# Editing a nanobody against an eL8/eL30/eS12/Gadd45 domain protein

Our target is a ribosomal protein eL8/eL30/eS12/Gadd45 domain-containing protein from Bacillales.

Target sequence: MDKLYQLLGLAARAGKLVSGEEQVLRAIRSGRAFLVLISQDAAKNAAKKIADKCTYYQVPLSQAGSRRQLGRAVGKGERVVVAVVDPGFSRLMRNRIRVTDGGD

Starting nanobody, numbered sequentially along the chain: QVQLVESGGGLVRPGGSLRLSCAASGSISSMNLLGWYRQAPGKQRELVARITKKGVTVYADSVKGRFTISRDNAKNAVYLQMNSLKPEDTAVYYCNAFTYSSGGDEYWGQGTQVTVSS

In silico complex, binder last:
Amino acid sequence: MDKLYQLLGLAARAGKLVSGEEQVLRAIRSGRAFLVLISQDAAKNAAKKIADKCTYYQVPLSQAGSRRQLGRAVGKGERVVVAVVDPGFSRLMRNRIRVTDGGD
Amino acid sequence: QVQLVESGGGLVRPGGSLRLSCAASGSISSMNLLGWYRQAPGKQRELVARITKKGVTVYADSVKGRFTISRDNAKNAVYLQMNSLKPEDTAVYYCNAFTYSSGGDEYWGQGTQVTVSS
């Protein structure tokens, strides 16, 4: 978890993340998302909406901490969901977590 | 290791059509994402079209309705049919393959030039 959050901070500084439900859904639908991380405390409706889109567009999805932990990792307030929009950062992060997706 | 080689580029008048092909030296059936990117001089590389393992397609807004991506796993090939070409489609077009599997690999072709000009 600590290494994942360090990678999120690096990706955020590199401009390789989007956050927030609408921006993440847009990234998924436009083919820019290579990994989606959602907080364990996301509301059921939001989590289902994100998961359904990840399944359809075959984007890996993983739960990763609380909304405060995600927000802190990316240098912001609370964040329920983030999308990694860079394949290199996606690979590094996926090596540290288990993902569920519609990609495989 | 997969090598990707593009072909089918060239000079075409506005309103014309081209079909790009991307031949792979290895199997593409295991690739989660296959796609075409393009880069015009002085601009960043942008996604044009992508097709997933299950056949789900995504297109840049600027090419929707005009371009069609397809894959043929038996021939280890990816195609981009480009119709109603416009000068703003002028770019080098790159074939791309990506897998989410352990280790995750991305492969790029060398690029093929498409020029749309009077």

Every structure and binding effect here is a computational prediction, with no experimental measurement behind it.

## Around the three CDR loops

We begin in the binder's CDR2 with K53→G, which is predicted to bind far worse. The lysine only grazes target Q58, yet without it the nanobody cannot be placed reliably. So faint a contact hardly explains the loss, though glycine may loosen the loop. We keep K53.

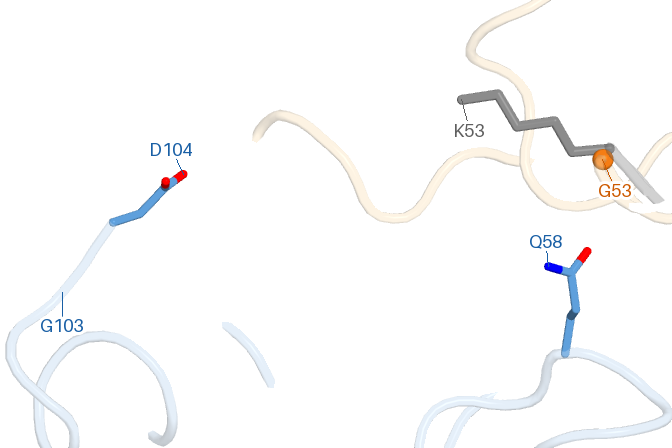
Binder K53→G near target Q58, G103 and D104, with the old side chain gray, the new residue orange and the target's residues blue. These views use one predicted model apiece and draw its polar contacts as dashes; the text follows the consensus of the predictions, so the two can differ.

The next step pairs S102→P with G104→D in CDR3. It outperforms the parent sequence in silico, so both edits carry forward. Binder position 102 has no lasting contact before or after, and position 104 gives up a backbone hydrogen bond to target R91. The contacts do not explain the gain. A stiffer loop might, but we cannot credit either edit alone.

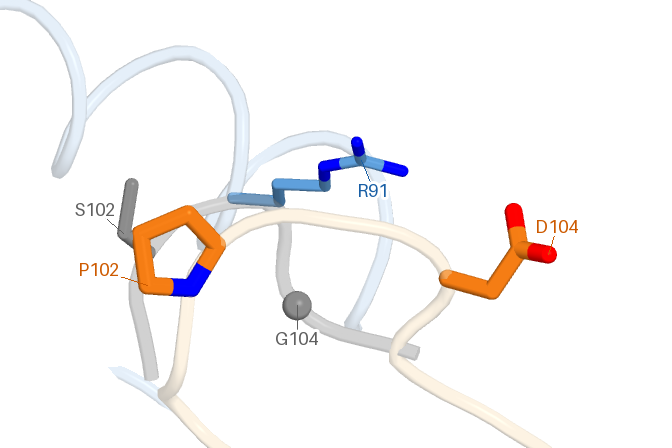
Binder S102→P and G104→D near target R91, with the old binder laid onto the new pose.

In CDR1, L33→F is predicted to boost binding and joins the parent sequence. Leucine rests against target F34, while phenylalanine reaches both F34 and Q58. Binder Y100 also gains a hydrogen bond to the backbone of target F34. The larger ring probably fills this partly aromatic patch more fully.

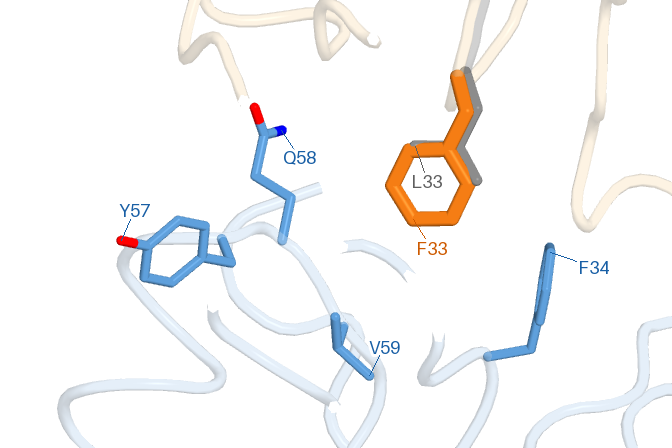
Binder L33→F beside target F34, Y57, Q58 and V59.

Now we combine V58→T in CDR2 with F98→R in CDR3, and the pair underperforms badly in silico. In the parent sequence, the valine touches target S30 and Y57, and the phenylalanine lies against target F34 and P87. The variant has no dependable placement. Putting a charge on that nonpolar patch is a plausible cause, but the threonine may contribute.

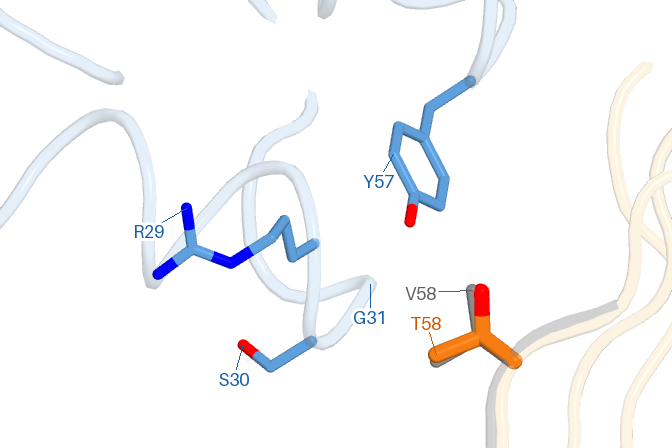
Binder V58→T near target R29, S30, G31 and Y57, with the variant laid onto the parent's pose.

Back in CDR1, N32→S leaves predicted binding about the same. Neither asparagine nor serine holds a steady contact with the target, so the amide appears dispensable. The parent sequence stays as it is.

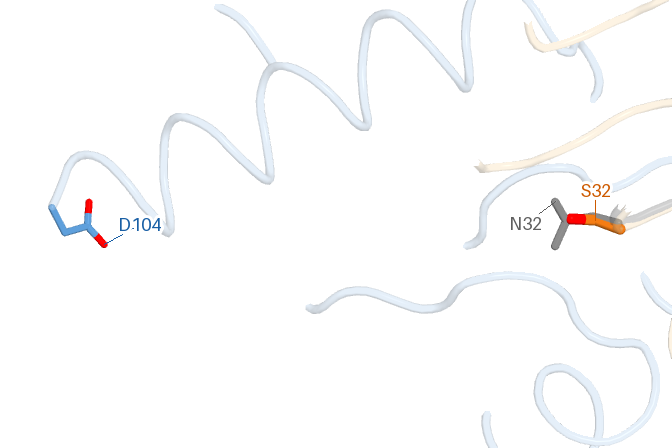
Binder N32→S, shown with target D104.

At the same position, N32→G is predicted to diminish binding sharply. Glycine makes no steady contact either, but binder Y100 loses its hydrogen bond to the backbone of target F34. Since serine is tolerated, we can infer that glycine's flexibility may unsettle the neighbouring interface. N32 remains.

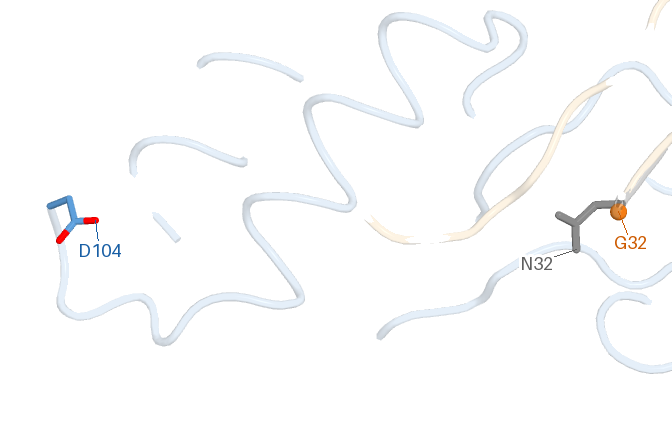
Binder N32→G, shown with target D104.

## The target's backbone from R29 to F34

With R50→N in CDR2, the nanobody is predicted to bind far worse. Arginine lies against G31, in a target loop, and hydrogen-bonds to its backbone. The asparagine variant finds no convincing position. Asparagine can donate hydrogen bonds too, but it probably lacks the reach.

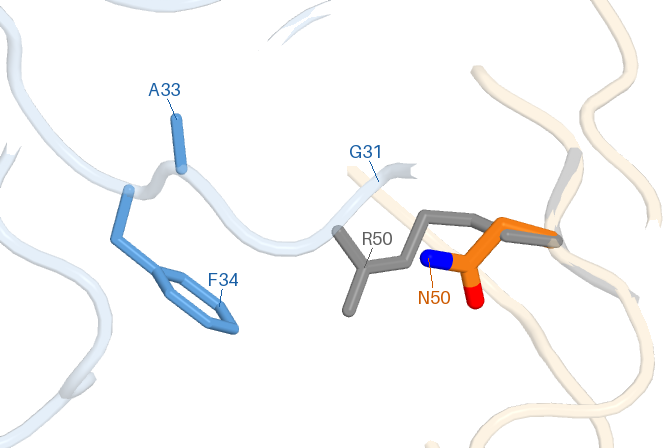
Binder R50→N near target G31, A33 and F34, with the variant laid onto the parent's pose.

Y100→K, in CDR3, underperforms by a wide margin in silico. Tyrosine touches target F34, P60 and R94 and hydrogen-bonds to the F34 backbone. Lysine keeps the P60 contact, bonds through its own backbone to target R94 and forms a salt bridge with target D101. Binder K53 also gains a backbone hydrogen bond to target Q58. These new polar contacts apparently cannot replace the ring and its link to F34.

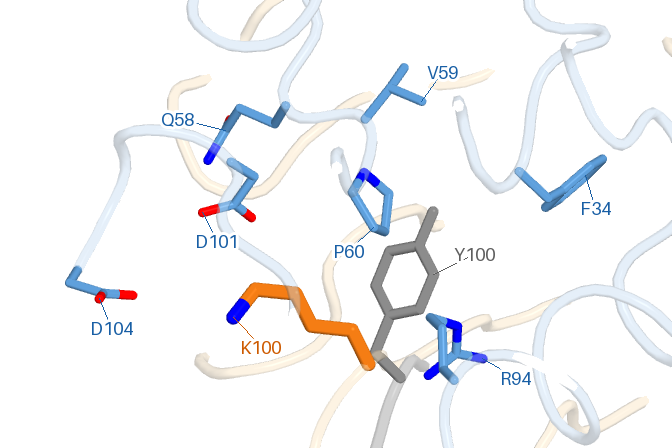
Binder Y100→K among target F34, Q58, V59, P60, R94, D101 and D104.

Next comes V58→S in CDR2, which is predicted to bind better and becomes the parent sequence. Valine touches target S30 and Y57. Serine keeps S30, lets go of Y57 and hydrogen-bonds to the backbone of target R29, near the end of a helix. Meanwhile, binder L47 reaches target R32 and binder R50 adds a hydrogen bond to the backbone of target A33, although binder Y100 stops resting against target F34. A small hydroxyl side chain may let this edge settle against the target's exposed backbone.

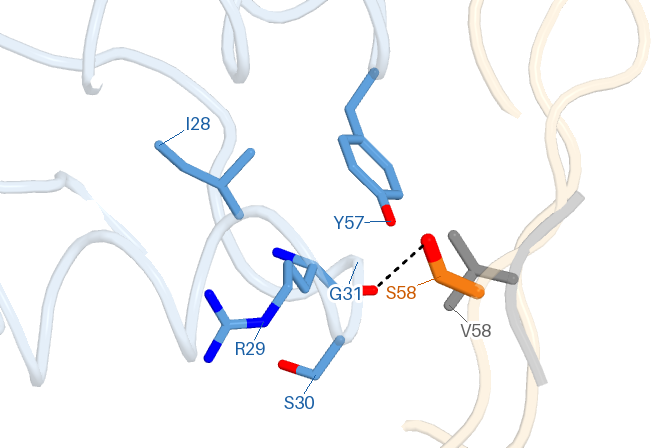
Binder V58→S beside target I28, R29, S30, G31 and Y57.

## CDR2, CDR3 and the target's helices

Together, S58→R in CDR2 and D104→R in CDR3 are predicted to diminish binding greatly. The parent's serine bonds to the backbone of target R29, while its aspartate has no stable contact. With the arginines, no trustworthy complex emerges. Crowding at binder position 58 is a reasonable guess, though the charge reversal at 104 could also matter.

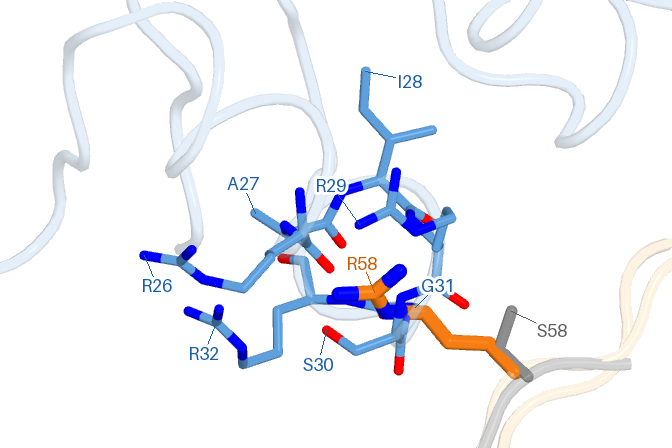
Binder S58→R near target R26 through R32, with the variant laid onto the parent's pose.

G103→N, in CDR3, performs on a par with the parent sequence in silico and is not kept. Glycine only brushes target R91, whereas asparagine makes a backbone hydrogen bond to it. Binder D104 now touches target R91 and forms a salt bridge with target R94, but binder D105 loses its bridge to R91. The gains and losses along this helix seem to cancel.

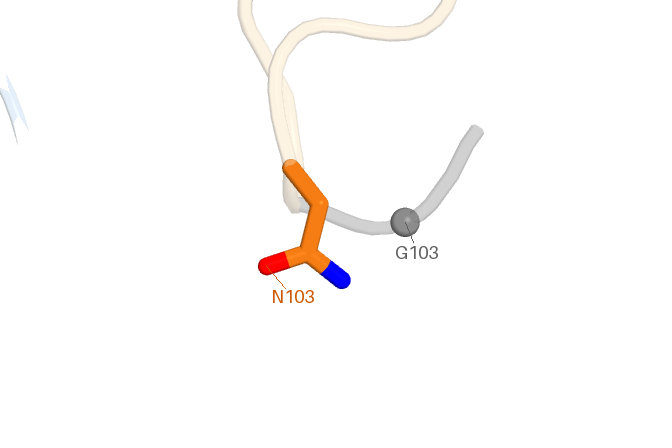
Binder G103→N, with the old binder laid onto the new pose and no target residue close enough to draw.

This step makes two CDR2 edits, R50→H and S58→H, and is predicted to bind much worse. The arginine bonds to the target backbone at G31 and A33, and the serine at R29. The variant cannot be docked with any certainty. Histidine may be too short for one site and too bulky for the other, but we cannot separate the effects.

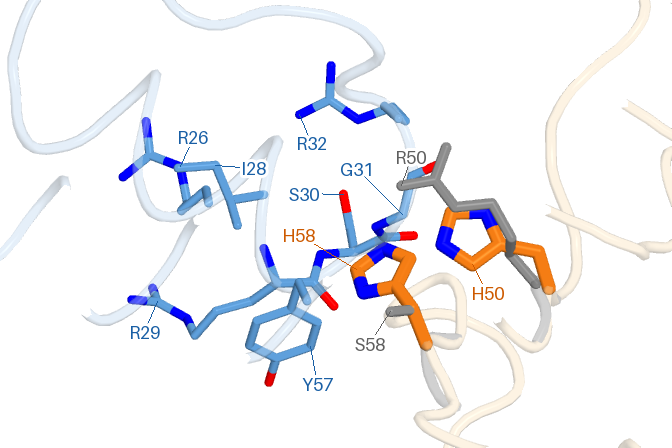
Binder R50→H and S58→H near target R29, S30, G31, R32 and Y57, with the variant laid onto the parent's pose.

Pairing R50→S in CDR2 with E106→F in CDR3 heavily underperforms in silico. The edits remove the arginine that bonds to target G31 and A33 and the glutamate that rests on target P87, and the binding mode becomes uncertain. Given R50→N, losing the arginine could be enough, so we cannot judge E106→F separately.

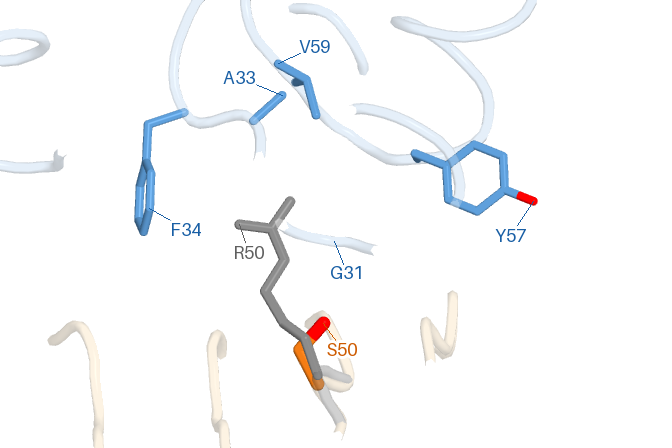
Binder R50→S near target G31, A33, F34, Y57 and V59, with the variant laid onto the parent's pose.

V56→I, in CDR2, makes no appreciable difference to predicted binding. Both side chains lean on target Y56 and Y57, so this aromatic surface seems to accept either branched hydrophobic residue. We stay with valine.

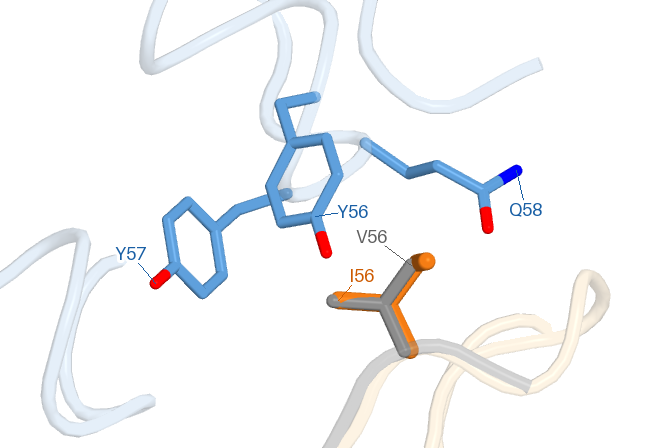
Binder V56→I beside target Y56, Y57 and Q58.

With G103→S in CDR3, predicted binding is essentially unchanged, and glycine stays. Both residues merely skim target R91. Binder D105 again loses its salt bridge to R91, this time with no new contact in exchange, which suggests that the bridge contributes little.

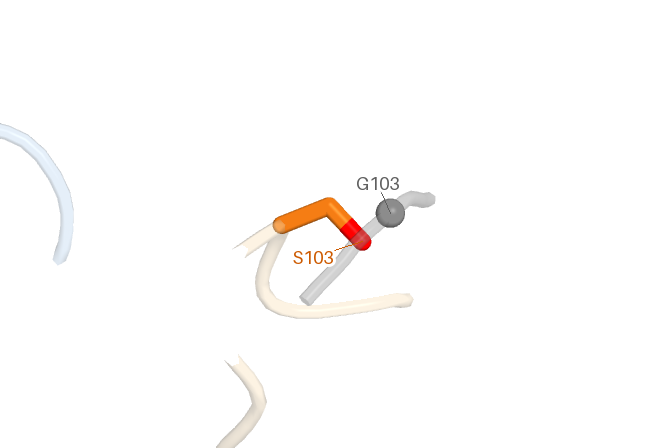
Binder G103→S, with no target residue close enough to draw.

Returning to CDR2, S58→P is predicted to diminish binding steeply. Proline touches target S30, G31 and Y57, but it cannot donate the hydrogen bond that serine makes to the backbone of target R29. Valine also lacks that bond and serves in earlier parent sequences, so proline may additionally distort the binder's backbone.

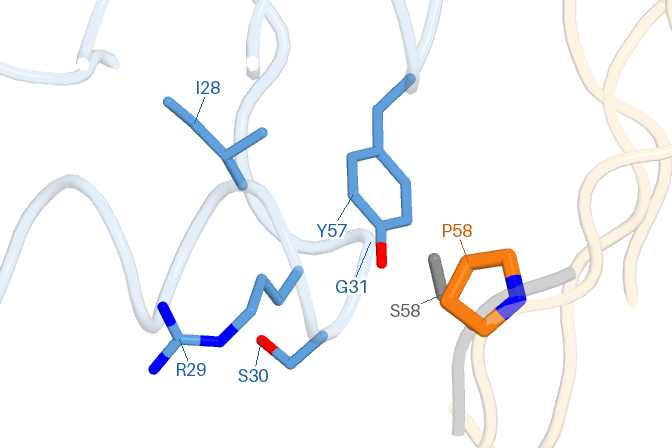
Binder S58→P beside target I28, R29, S30, G31 and Y57.

## The patch at target F34, P60 and R94

In CDR3, Y100→V is predicted to bind far worse. Tyrosine bonds to the backbone of target F34 and lies against target P60 and R94. Valine retains only R94, and binder L47 also loses touch with target R32. A short hydrophobic side chain seems unable to span this site.

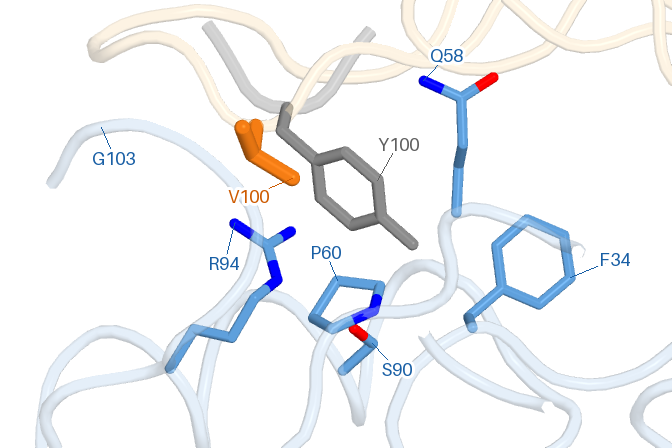
Binder Y100→V among target F34, Q58, P60, S90, R94 and G103.

At the same position, Y100→S strongly underperforms in silico. Where tyrosine links target F34, P60 and R94, serine leaves us without a credible bound arrangement. It offers a hydroxyl, but presumably needs the ring's length and surface to do tyrosine's job.

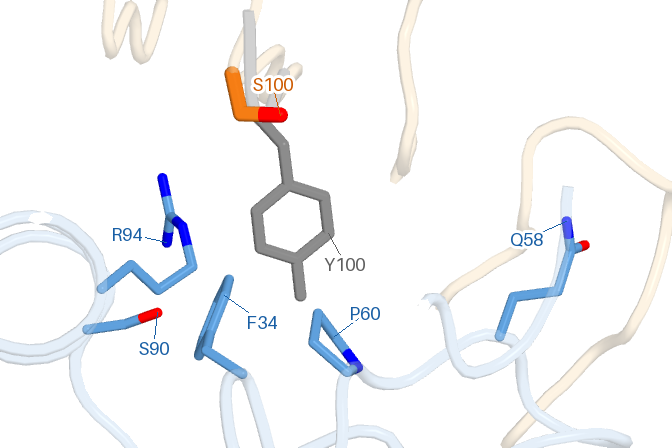
Binder Y100→S near target F34, Q58, P60, S90 and R94, with the variant laid onto the parent's pose.

## The whole interface

The best design carries L33→F, V58→S, S102→P and G104→D. It is predicted to bind far better than the starting nanobody, and its interface is modelled with confidence.

Final sequence: QVQLVESGGGLVRPGGSLRLSCAASGSISSMNFLGWYRQAPGKQRELVARITKKGVTSYADSVKGRFTISRDNAKNAVYLQMNSLKPEDTAVYYCNAFTYSPGDDEYWGQGTQVTVSS

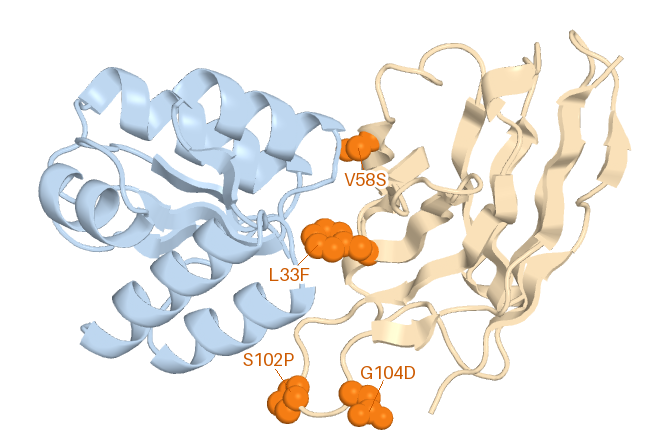
The final complex, with the target pale blue, the binder pale orange and the side chains that differ from the start as orange spheres.

So what does this target want? Around its strand residue F34, the predictions favor aromatic side chains. Binder F33 and F98 meet F34, with F98 also covering target P87. Binder Y100 bonds to the F34 backbone while lying against target P60 and R94.

Along target R29 to A33, they favor hydrogen-bond donors of suitable length: a long arginine at binder position 50 and a small serine at 58, with framework L47 alongside. Valine or isoleucine at binder 56 suits target Y56 and Y57. Binder T52 and K54 hydrogen-bond to target Q58, though neither is tested here. In CDR3, P102 and D104 are favored as a pair, while position 103 accepts glycine, serine or asparagine.

The predictions argue against glycine at binder positions 32 and 53, proline at 58, a shorter replacement for R50, and lysine, valine or serine at 100. Bulky residues at 58 and arginine at 98 are suspect, although we see them only alongside other edits. Overall, the predictions favor aromatic packing and hydrogen bonds to the target's backbone over added salt bridges.